A phenylalanine sits on a helix of this target, a KOW domain-containing protein from Pseudomonadota. Leucine and methionine side chains surround it, and the neighboring strands carry a mix of hydrophobic, polar and acidic residues. This surface was the site for a ranked series of nanobody (VHH) variants. Every structure and binding outcome here was predicted by a model, and none was measured in an experiment.

Target sequence: MDIAVSRYCSINQVRSLVEFMQFNQAFLSHTPISGVFYQHNDFVLVVSGAHSGSKGSLVSLISLSPEPTFILELESGFDVEKKQSELAYAAS

Starting nanobody: QLQLVESGGGLVQAGGSMRLSCAASRNVLYIFMGWHRQAPGKQRELVAKIEVSYTKYADSVKGRFTISRDNTKNTVYLQMNSLKVEDTAVYYCAAGMGPHEWTYWGQGTQVTVSS

The predicted pose of the binder on its target:
């Protein structure tokens, strides 16, 4: 029964609600963010990790560290979390 | 740091309509907002979620339920049409910093659909 681990991680890596809304607003408005190589609605390929080989569109930026992490809406309709290093631009 | 209060629940006949409201204590435009429900003896399930223009629905409610928001009132809505007895549940408003991370919860509002 190890269900409570996520709260412990939140305490050690607190993201303020304000900070989240600010960088997600910047992402959604295509405002450049240091270290972030993709923009909202970029069409990408998953090149490693879970769902490798799948394609989709970036819908949200949810974390900046330890590396940028996005919500990707796959062509299958699923939304998954992917790290920036797990992605590449997809050929249309 | 964020409070959510649901309202609008009650008793409704099958085939009827009802709108739930979720008032937030601050602007939630760029955060994930969602409605969940828990029927007696069942696990809580996501019904609908929204972030900016990104929306998703559970298959059981597609075409009948619509999530929306009014950012001038910091309020998220769930419009429920063509209600069925199996929609009977406590409905919760939730918010989070990802589509699968629901950190903030309201107290819930009962929806009862009678045949």
């Amino acid at each position: 029964m190890d269900i409570a681990v996520s709260r412990y991680c939140s305490i050690n890596q607190v993201r303020s609600l304000v900070e989240f809304m600010q960088f997600n607003q910047a992402f959604l408005s295509h405002t450049p963010i240091s270290g972030v190589f993709y923009q909202h609605n970029d069409f990408v390929l998953v090149v490693s990790g879970a769902h490798s080989g799948s394609k989709g569109s970036l819908v949200s930026l949810i974390s900046l560290s330890p590396e940028p992490t996005f919500i990707l809406e796959l062509e299958s309709g699923f939304d998954v979390e992917k790290k920036q290093s797990e992605l590449a631009y997809a050929a249309s | 740091q964020l409070q959510l209060v649901e309202s609008g629940g009650g008793l409704v006949q099958a085939g009827g309509s009802m709108r739930l409201s979720c008032a937030a204590s601050r602007n939630v435009l760029y955060i994930f907002m969602g409605w969940h429900r828990q029927a007696p003896g069942k696990q809580r399930e996501l019904v609908a979620k929204i972030e900016v223009s990104y929306t998703k629905y559970a298959d059981s409610v597609k075409g009948r339920f619509t999530i929306s928001r009014d950012n001038t009132k910091n309020t998220v809505y769930l419009q429920m049409n063509s209600l069925k007895v199996e929609d009977t549940a406590v409905y919760y408003c939730a918010a989070g910093m990802g589509p699968h991370e629901w950190t903030y919860w309201g107290q819930g509002t009962q929806v009862t659909v009678s045949s």

Each design was made from the template, the best variant up to that point. Residues are numbered sequentially along each chain, not by an antibody scheme.

## Leucines in CDR3

With M97L/P99L, predicted binding was reduced. The mutations replaced a flexible methionine and a rigid proline in the binder's CDR3 with leucines. Neither this design nor the starting nanobody could be placed reliably on the target, so contacts could not explain the result.

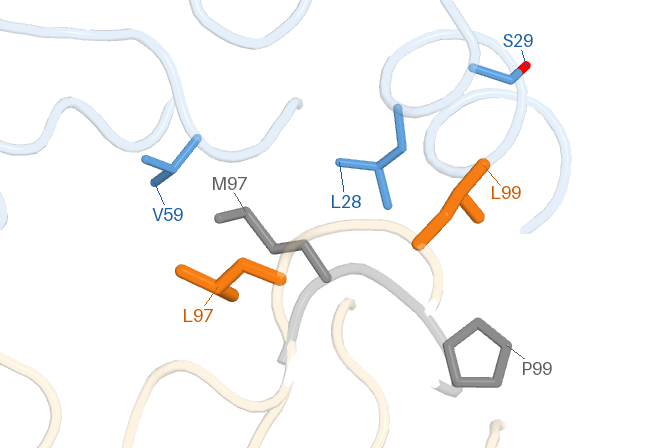
M97L/P99L near target L28, S29 and V59, with the old binder laid onto the new pose, old side chains in gray, new ones in orange and target residues in blue. The close-ups each come from a single predicted structure, whose polar contacts are dashed; some don't hold up in repeat predictions, and the text doesn't count them.

## A glutamate at position 99

P99E ranked lower than the start. It freed the CDR3 backbone from proline's ring and added a negative charge, but the pose remained too uncertain to say which change mattered. The starting nanobody stayed the template.

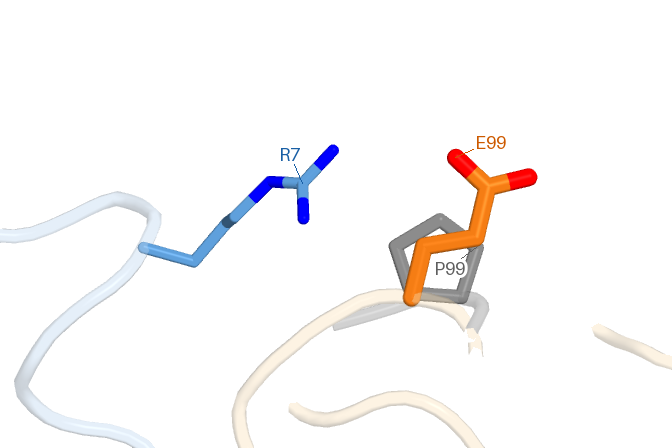
P99E near target R7, with the old binder laid onto the new pose.

## Changes in CDR2 and CDR3

Y54W/H100R was predicted to strengthen binding greatly, and it became the template. The nanobody now had a well-defined pose. In CDR2, W54 lay against the target's V59, E73 and D79 and hydrogen-bonded to E73. In CDR3, R100 formed a salt bridge with target D79 and a hydrogen bond to its backbone.

Both residues suited these acidic strands: tryptophan offers a broad ring with an NH donor, and arginine brings a positive charge. Because they arrived together, this design could not divide the credit.

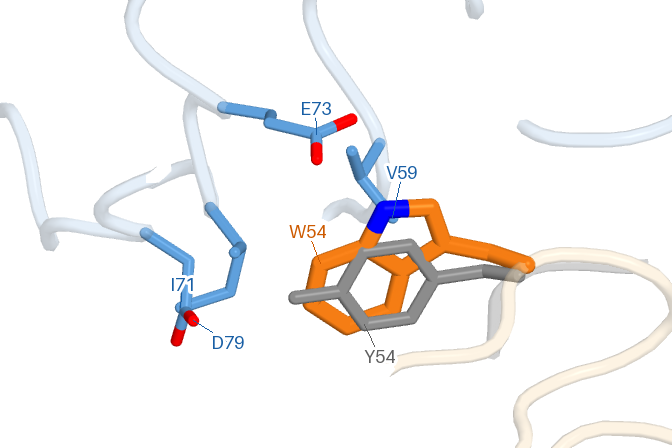
Y54W beside target V59, I71, E73 and D79.

## A smaller ring at position 54

W54F made predicted binding much weaker. The pose that had set W54 against target V59, E73 and D79 became uncertain, even with the binder's R100 still present. Phenylalanine is smaller and its side chain cannot donate a hydrogen bond to E73, so the indole's size, its NH or both probably mattered.

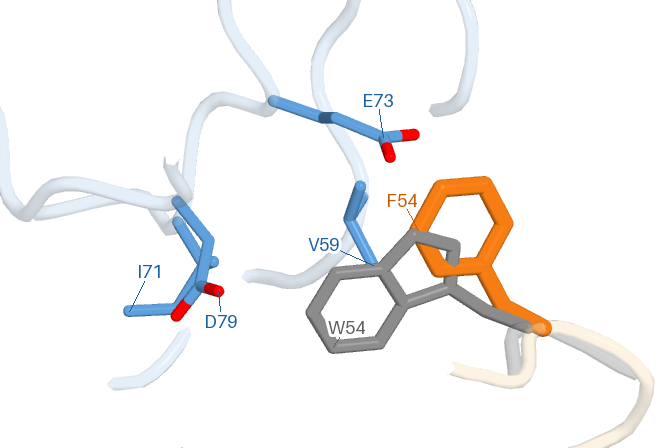
W54F laid onto the template's pose, with target V59, I71, E73 and D79.

## A lysine at position 27

The CDR1 mutation N27K ranked far lower than the template. N27 had only grazed the target's M21, yet with lysine the nanobody had no dependable placement. So slight a contact did not explain the loss, although the asparagine may have helped shape its own loop.

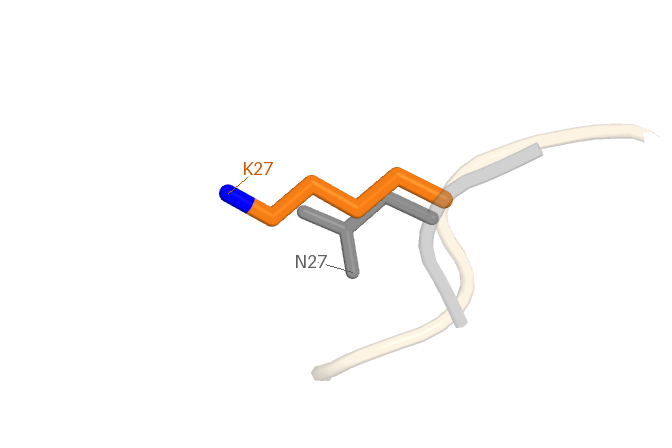
N27K laid onto the template's pose, with no target residue close enough to be drawn.

## Positions 30 and 99

Predicted binding was sharply reduced by Y30Q/P99W. In the template, Y30 had rested along the target's helix at M21, Q25 and L28, with its backbone hydrogen-bonded to N24, while P99 had touched target I71. The variant had no reliable pose. Losing an aromatic face in CDR1 or crowding CDR3 could each have been responsible.

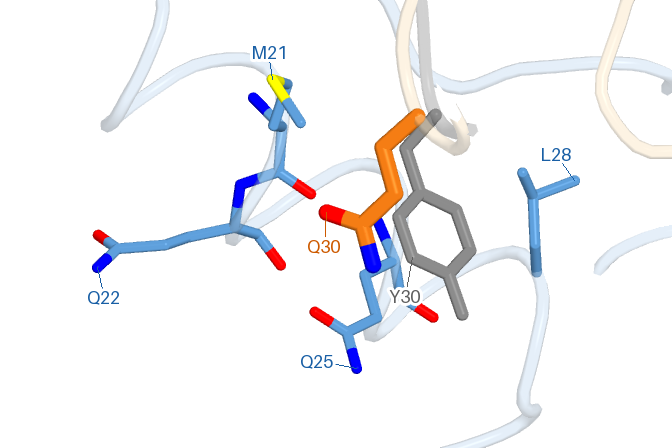
Y30Q laid onto the template's pose, with target M21, Q22, Q25 and L28.

## Positions 30 and 56

Y30S/K56Y was predicted to weaken binding greatly, and the pose became uncertain. Serine lacked the ring that had covered target M21, Q25 and L28. Tyrosine displaced a CDR2 lysine that had made a salt bridge with target E73 and a hydrogen bond to the backbone of G77. Either loss was a plausible cause, and neither was tested alone.

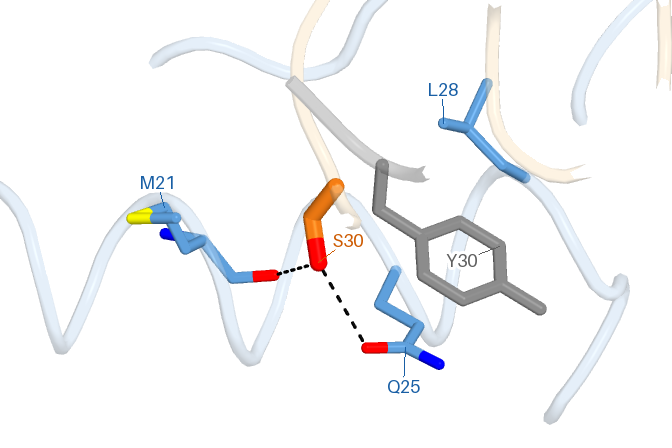
Y30S beside target M21, Q25 and L28.

## A histidine at position 32

With F32H, predicted binding was far weaker. F32 in CDR1 had spanned the target's helix and strands, touching F20, S60 and I62, whereas the histidine variant could not be placed with confidence. A smaller, more polar ring was probably a poor match for this mostly hydrophobic patch.

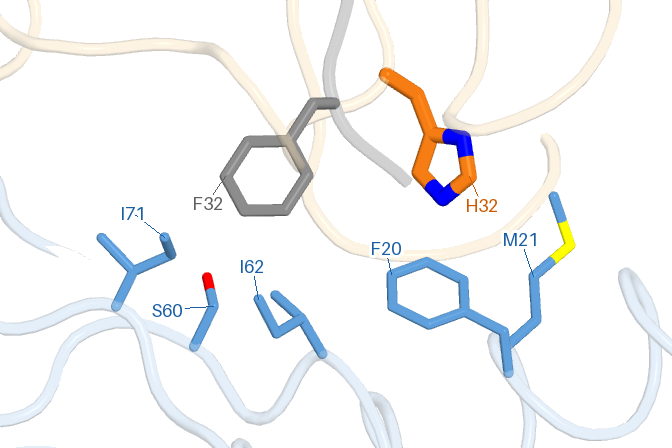
F32H among target F20, M21, S60, I62 and I71.

## A tyrosine at position 51

E51Y improved predicted binding and was carried forward. The CDR2 glutamate had hydrogen-bonded to target N24 and touched L28. Tyrosine kept those interactions, added a hydrogen bond to target S60, and lay against N24, V59 and S60. Nearby, the binder's Y30 traded its backbone hydrogen bond to target N24 for a packing contact. A neutral ring seemed to fill the space between helix and strand better than a carboxylate.

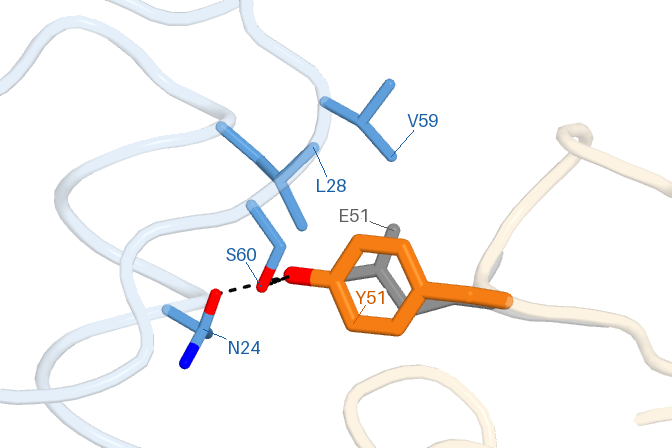
E51Y among target N24, L28, V59 and S60.

## Positions 98 and 104

G98R/Y104M ranked far below the new template. In CDR3, G98 had only brushed target I62, and Y104 had done the same with L17. Now R98 lay against I62 and formed a salt bridge with target E81, while M104 settled against L17.

These fuller contacts did not explain the drop. The loop may have needed glycine's backbone freedom or tyrosine's ring, but the paired mutations left that open.

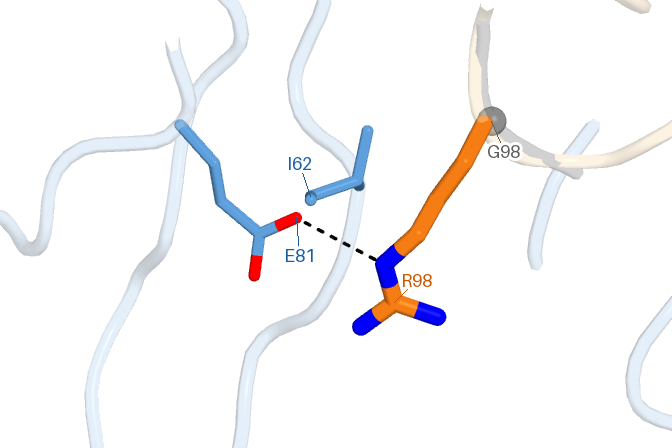
G98R beside target I62 and E81.

## A phenylalanine at position 51

Predicted binding was stronger with Y51F, which became the template. Removing the hydroxyl cost the hydrogen bonds to target N24 and S60, but the ring stayed against N24, L28, V59 and S60 and now reached F20. Elsewhere, the binder's Q1, I31 and M97 gained contacts with target V14, M21 and S16, respectively.

This suggested that tyrosine's advantage over glutamate had come from its ring. A buried hydroxyl must give up its water, and its new hydrogen bonds may not repay that cost.

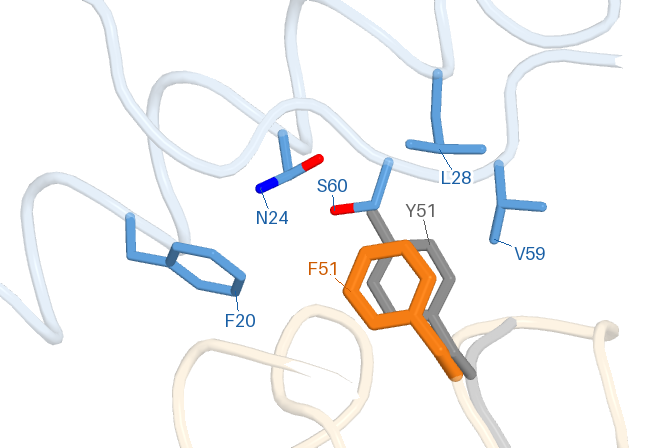
Y51F among target F20, N24, L28, V59 and S60.

## A proline at position 97

M97P reduced predicted binding. The methionine had stretched along the target's helix over S16, L17 and F20, whereas proline reached only F20. The binder's Q1 also lost touch with target V14. A long, flexible side chain seemed to follow this surface better, though proline may also have strained CDR3.

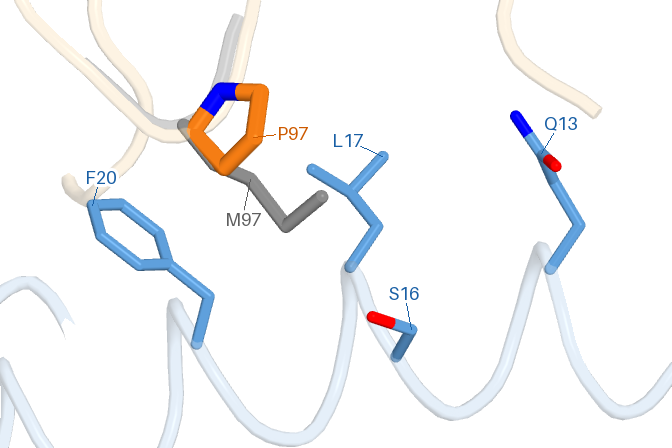
M97P beside target Q13, S16, L17 and F20.

## A proline at position 31

The I31P design ranked much lower. I31 had nestled against the target's L17 and M21, and with proline no trustworthy pose emerged. Proline removes both a branched hydrophobic side chain and a backbone NH, so it may have disturbed the shape of CDR1 as well as the contact.

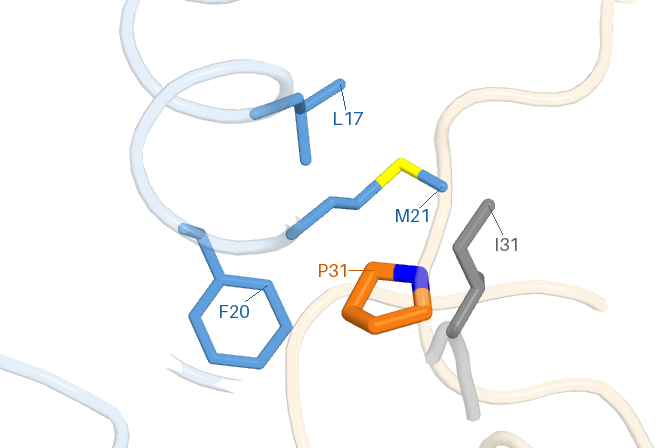
I31P beside target L17, F20 and M21.

## A valine at position 30

Y30V left predicted binding essentially unchanged, and the template kept its tyrosine. Valine still touched target M21 and N24 but fell short of Q25 and L28. The binder's L29 moved into contact with target L28, perhaps compensating. Binder Q1 lost its contact with target V14, and R100 its hydrogen bond to the backbone of target D79.

An aromatic ring was evidently not essential here. The earlier drops with glutamine and serine could have come from their polarity or from the accompanying mutations.

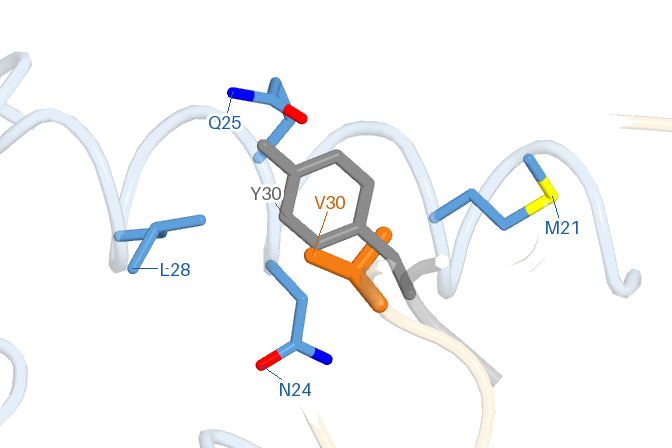
Y30V beside target M21, N24, Q25 and L28.

## A lysine at position 26

R26K ranked about level with the template and was not carried forward. The CDR1 arginine had leaned on target M21, while lysine made no consistent contact. The binder's I31 also lost target M21, and F51 lost target F20. These particular contacts appeared dispensable, at least with the positive charge preserved.

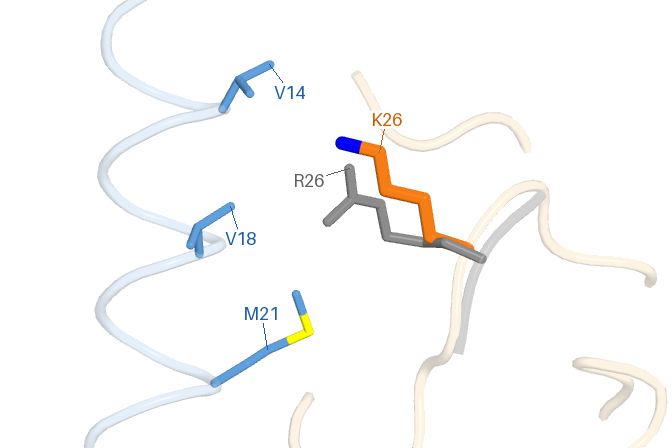
R26K near target V14, V18 and M21.

## Positions 99 and 104

With P99Y/Y104L, predicted binding was greatly reduced, and the pose shifted. P99 had touched target I71, but Y99 met D79; Y104 had touched target L17, but L104 met C9. The binder's I31 and F32 picked up target F20 and I71, respectively, while R100 lost its salt bridge and hydrogen bond with target D79. Losing that charge pairing may have been costly, though neither mutation could be singled out.

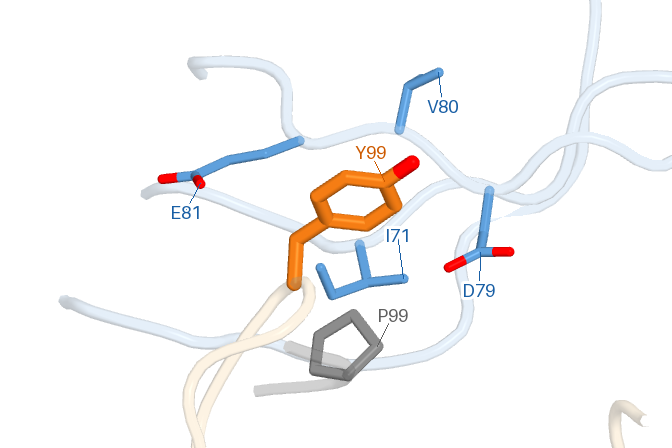
P99Y near target I71, D79, V80 and E81, with the old binder laid onto the new pose.

## An isoleucine at position 32

F32I was predicted to weaken binding. In this template F32 had touched target F20 and S60, and isoleucine kept only F20. The binder's W54 gained target I71, but Q1 and M97 lost target V14 and S16, respectively. Together with the histidine result, this suggested that the position favored both hydrophobicity and the reach of a full phenyl ring.

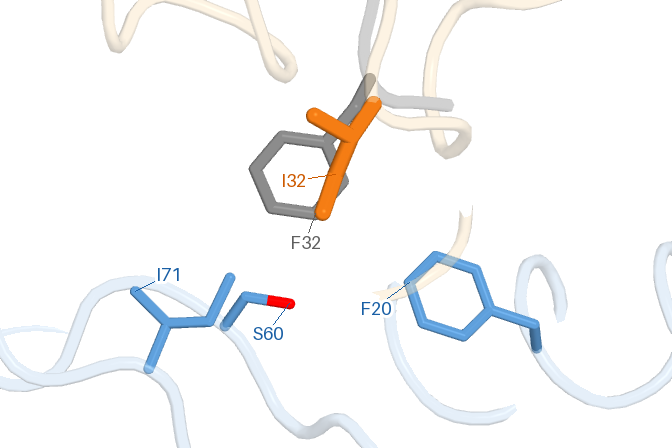
F32I among target F20, S60 and I71.

## An isoleucine at position 52

V52I ranked lower than the template. Both the old and new CDR2 side chains touched target L28, but with isoleucine the neighboring F51 no longer reached target F20. The extra carbon may have nudged the loop. However, R26K had lost the same contact at no clear cost, so the contacts did not fully explain this result.

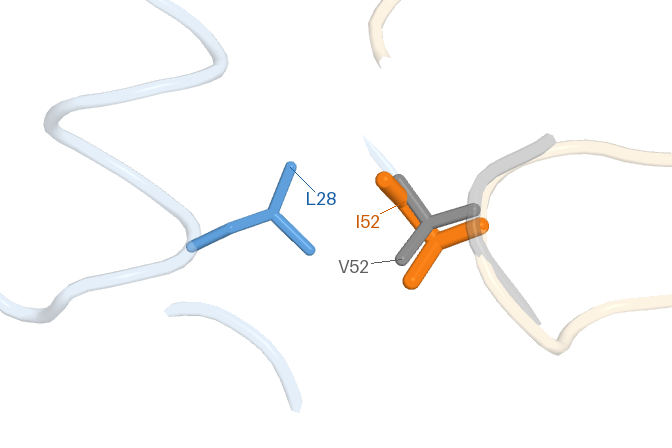
V52I beside target L28.

## The overall best design

The highest-ranked design was the template produced by Y51F. Relative to the start it carried E51F/Y54W/H100R, had a confidently modelled interface, and was predicted to bind far more strongly.

Final nanobody: QLQLVESGGGLVQAGGSMRLSCAASRNVLYIFMGWHRQAPGKQRELVAKIFVSWTKYADSVKGRFTISRDNTKNTVYLQMNSLKVEDTAVYYCAAGMGPREWTYWGQGTQVTVSS

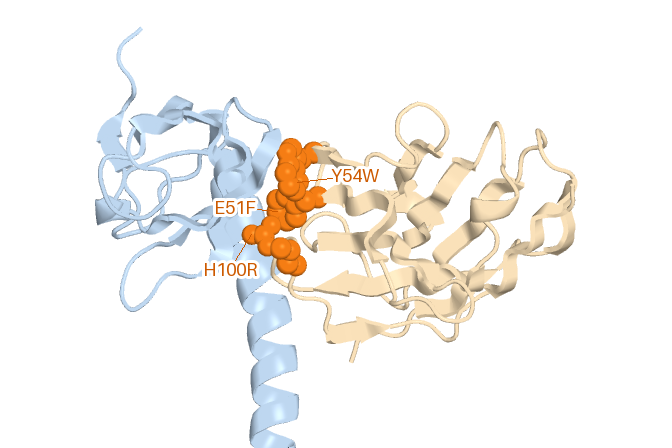
The whole final complex, with the target in pale blue, the binder in pale orange and the side chains that differ from the start as orange spheres.

## What this target wants

The predictions favored hydrophobic rings where the target's helix met its strands, around F20 and S60. Phenylalanine was the best residue tried at binder positions 32 and 51, and at 51 it outranked side chains that made hydrogen bonds. Along the helix, the binder's I31 and M97 supplied nonpolar contact, position 30 accepted tyrosine or valine, and valine was preferred to isoleucine at 52. Position 26 took either arginine or lysine.

At the target's acidic E73 and D79, the favored design offered hydrogen bond donors and positive charge. Tryptophan at binder position 54 had the clearest support. Binder K56 paired with E73, and K49 and R100 with D79, although their individual contributions were never isolated.

The predictions disfavored proline at binder positions 31 and 97, histidine or isoleucine at 32, phenylalanine at 54 and lysine at 27. Every design that replaced the binder's G98, P99 or Y104 also ranked lower, though mostly through paired mutations. Those CDR3 residues were best left alone, even when a replacement offered a new salt bridge.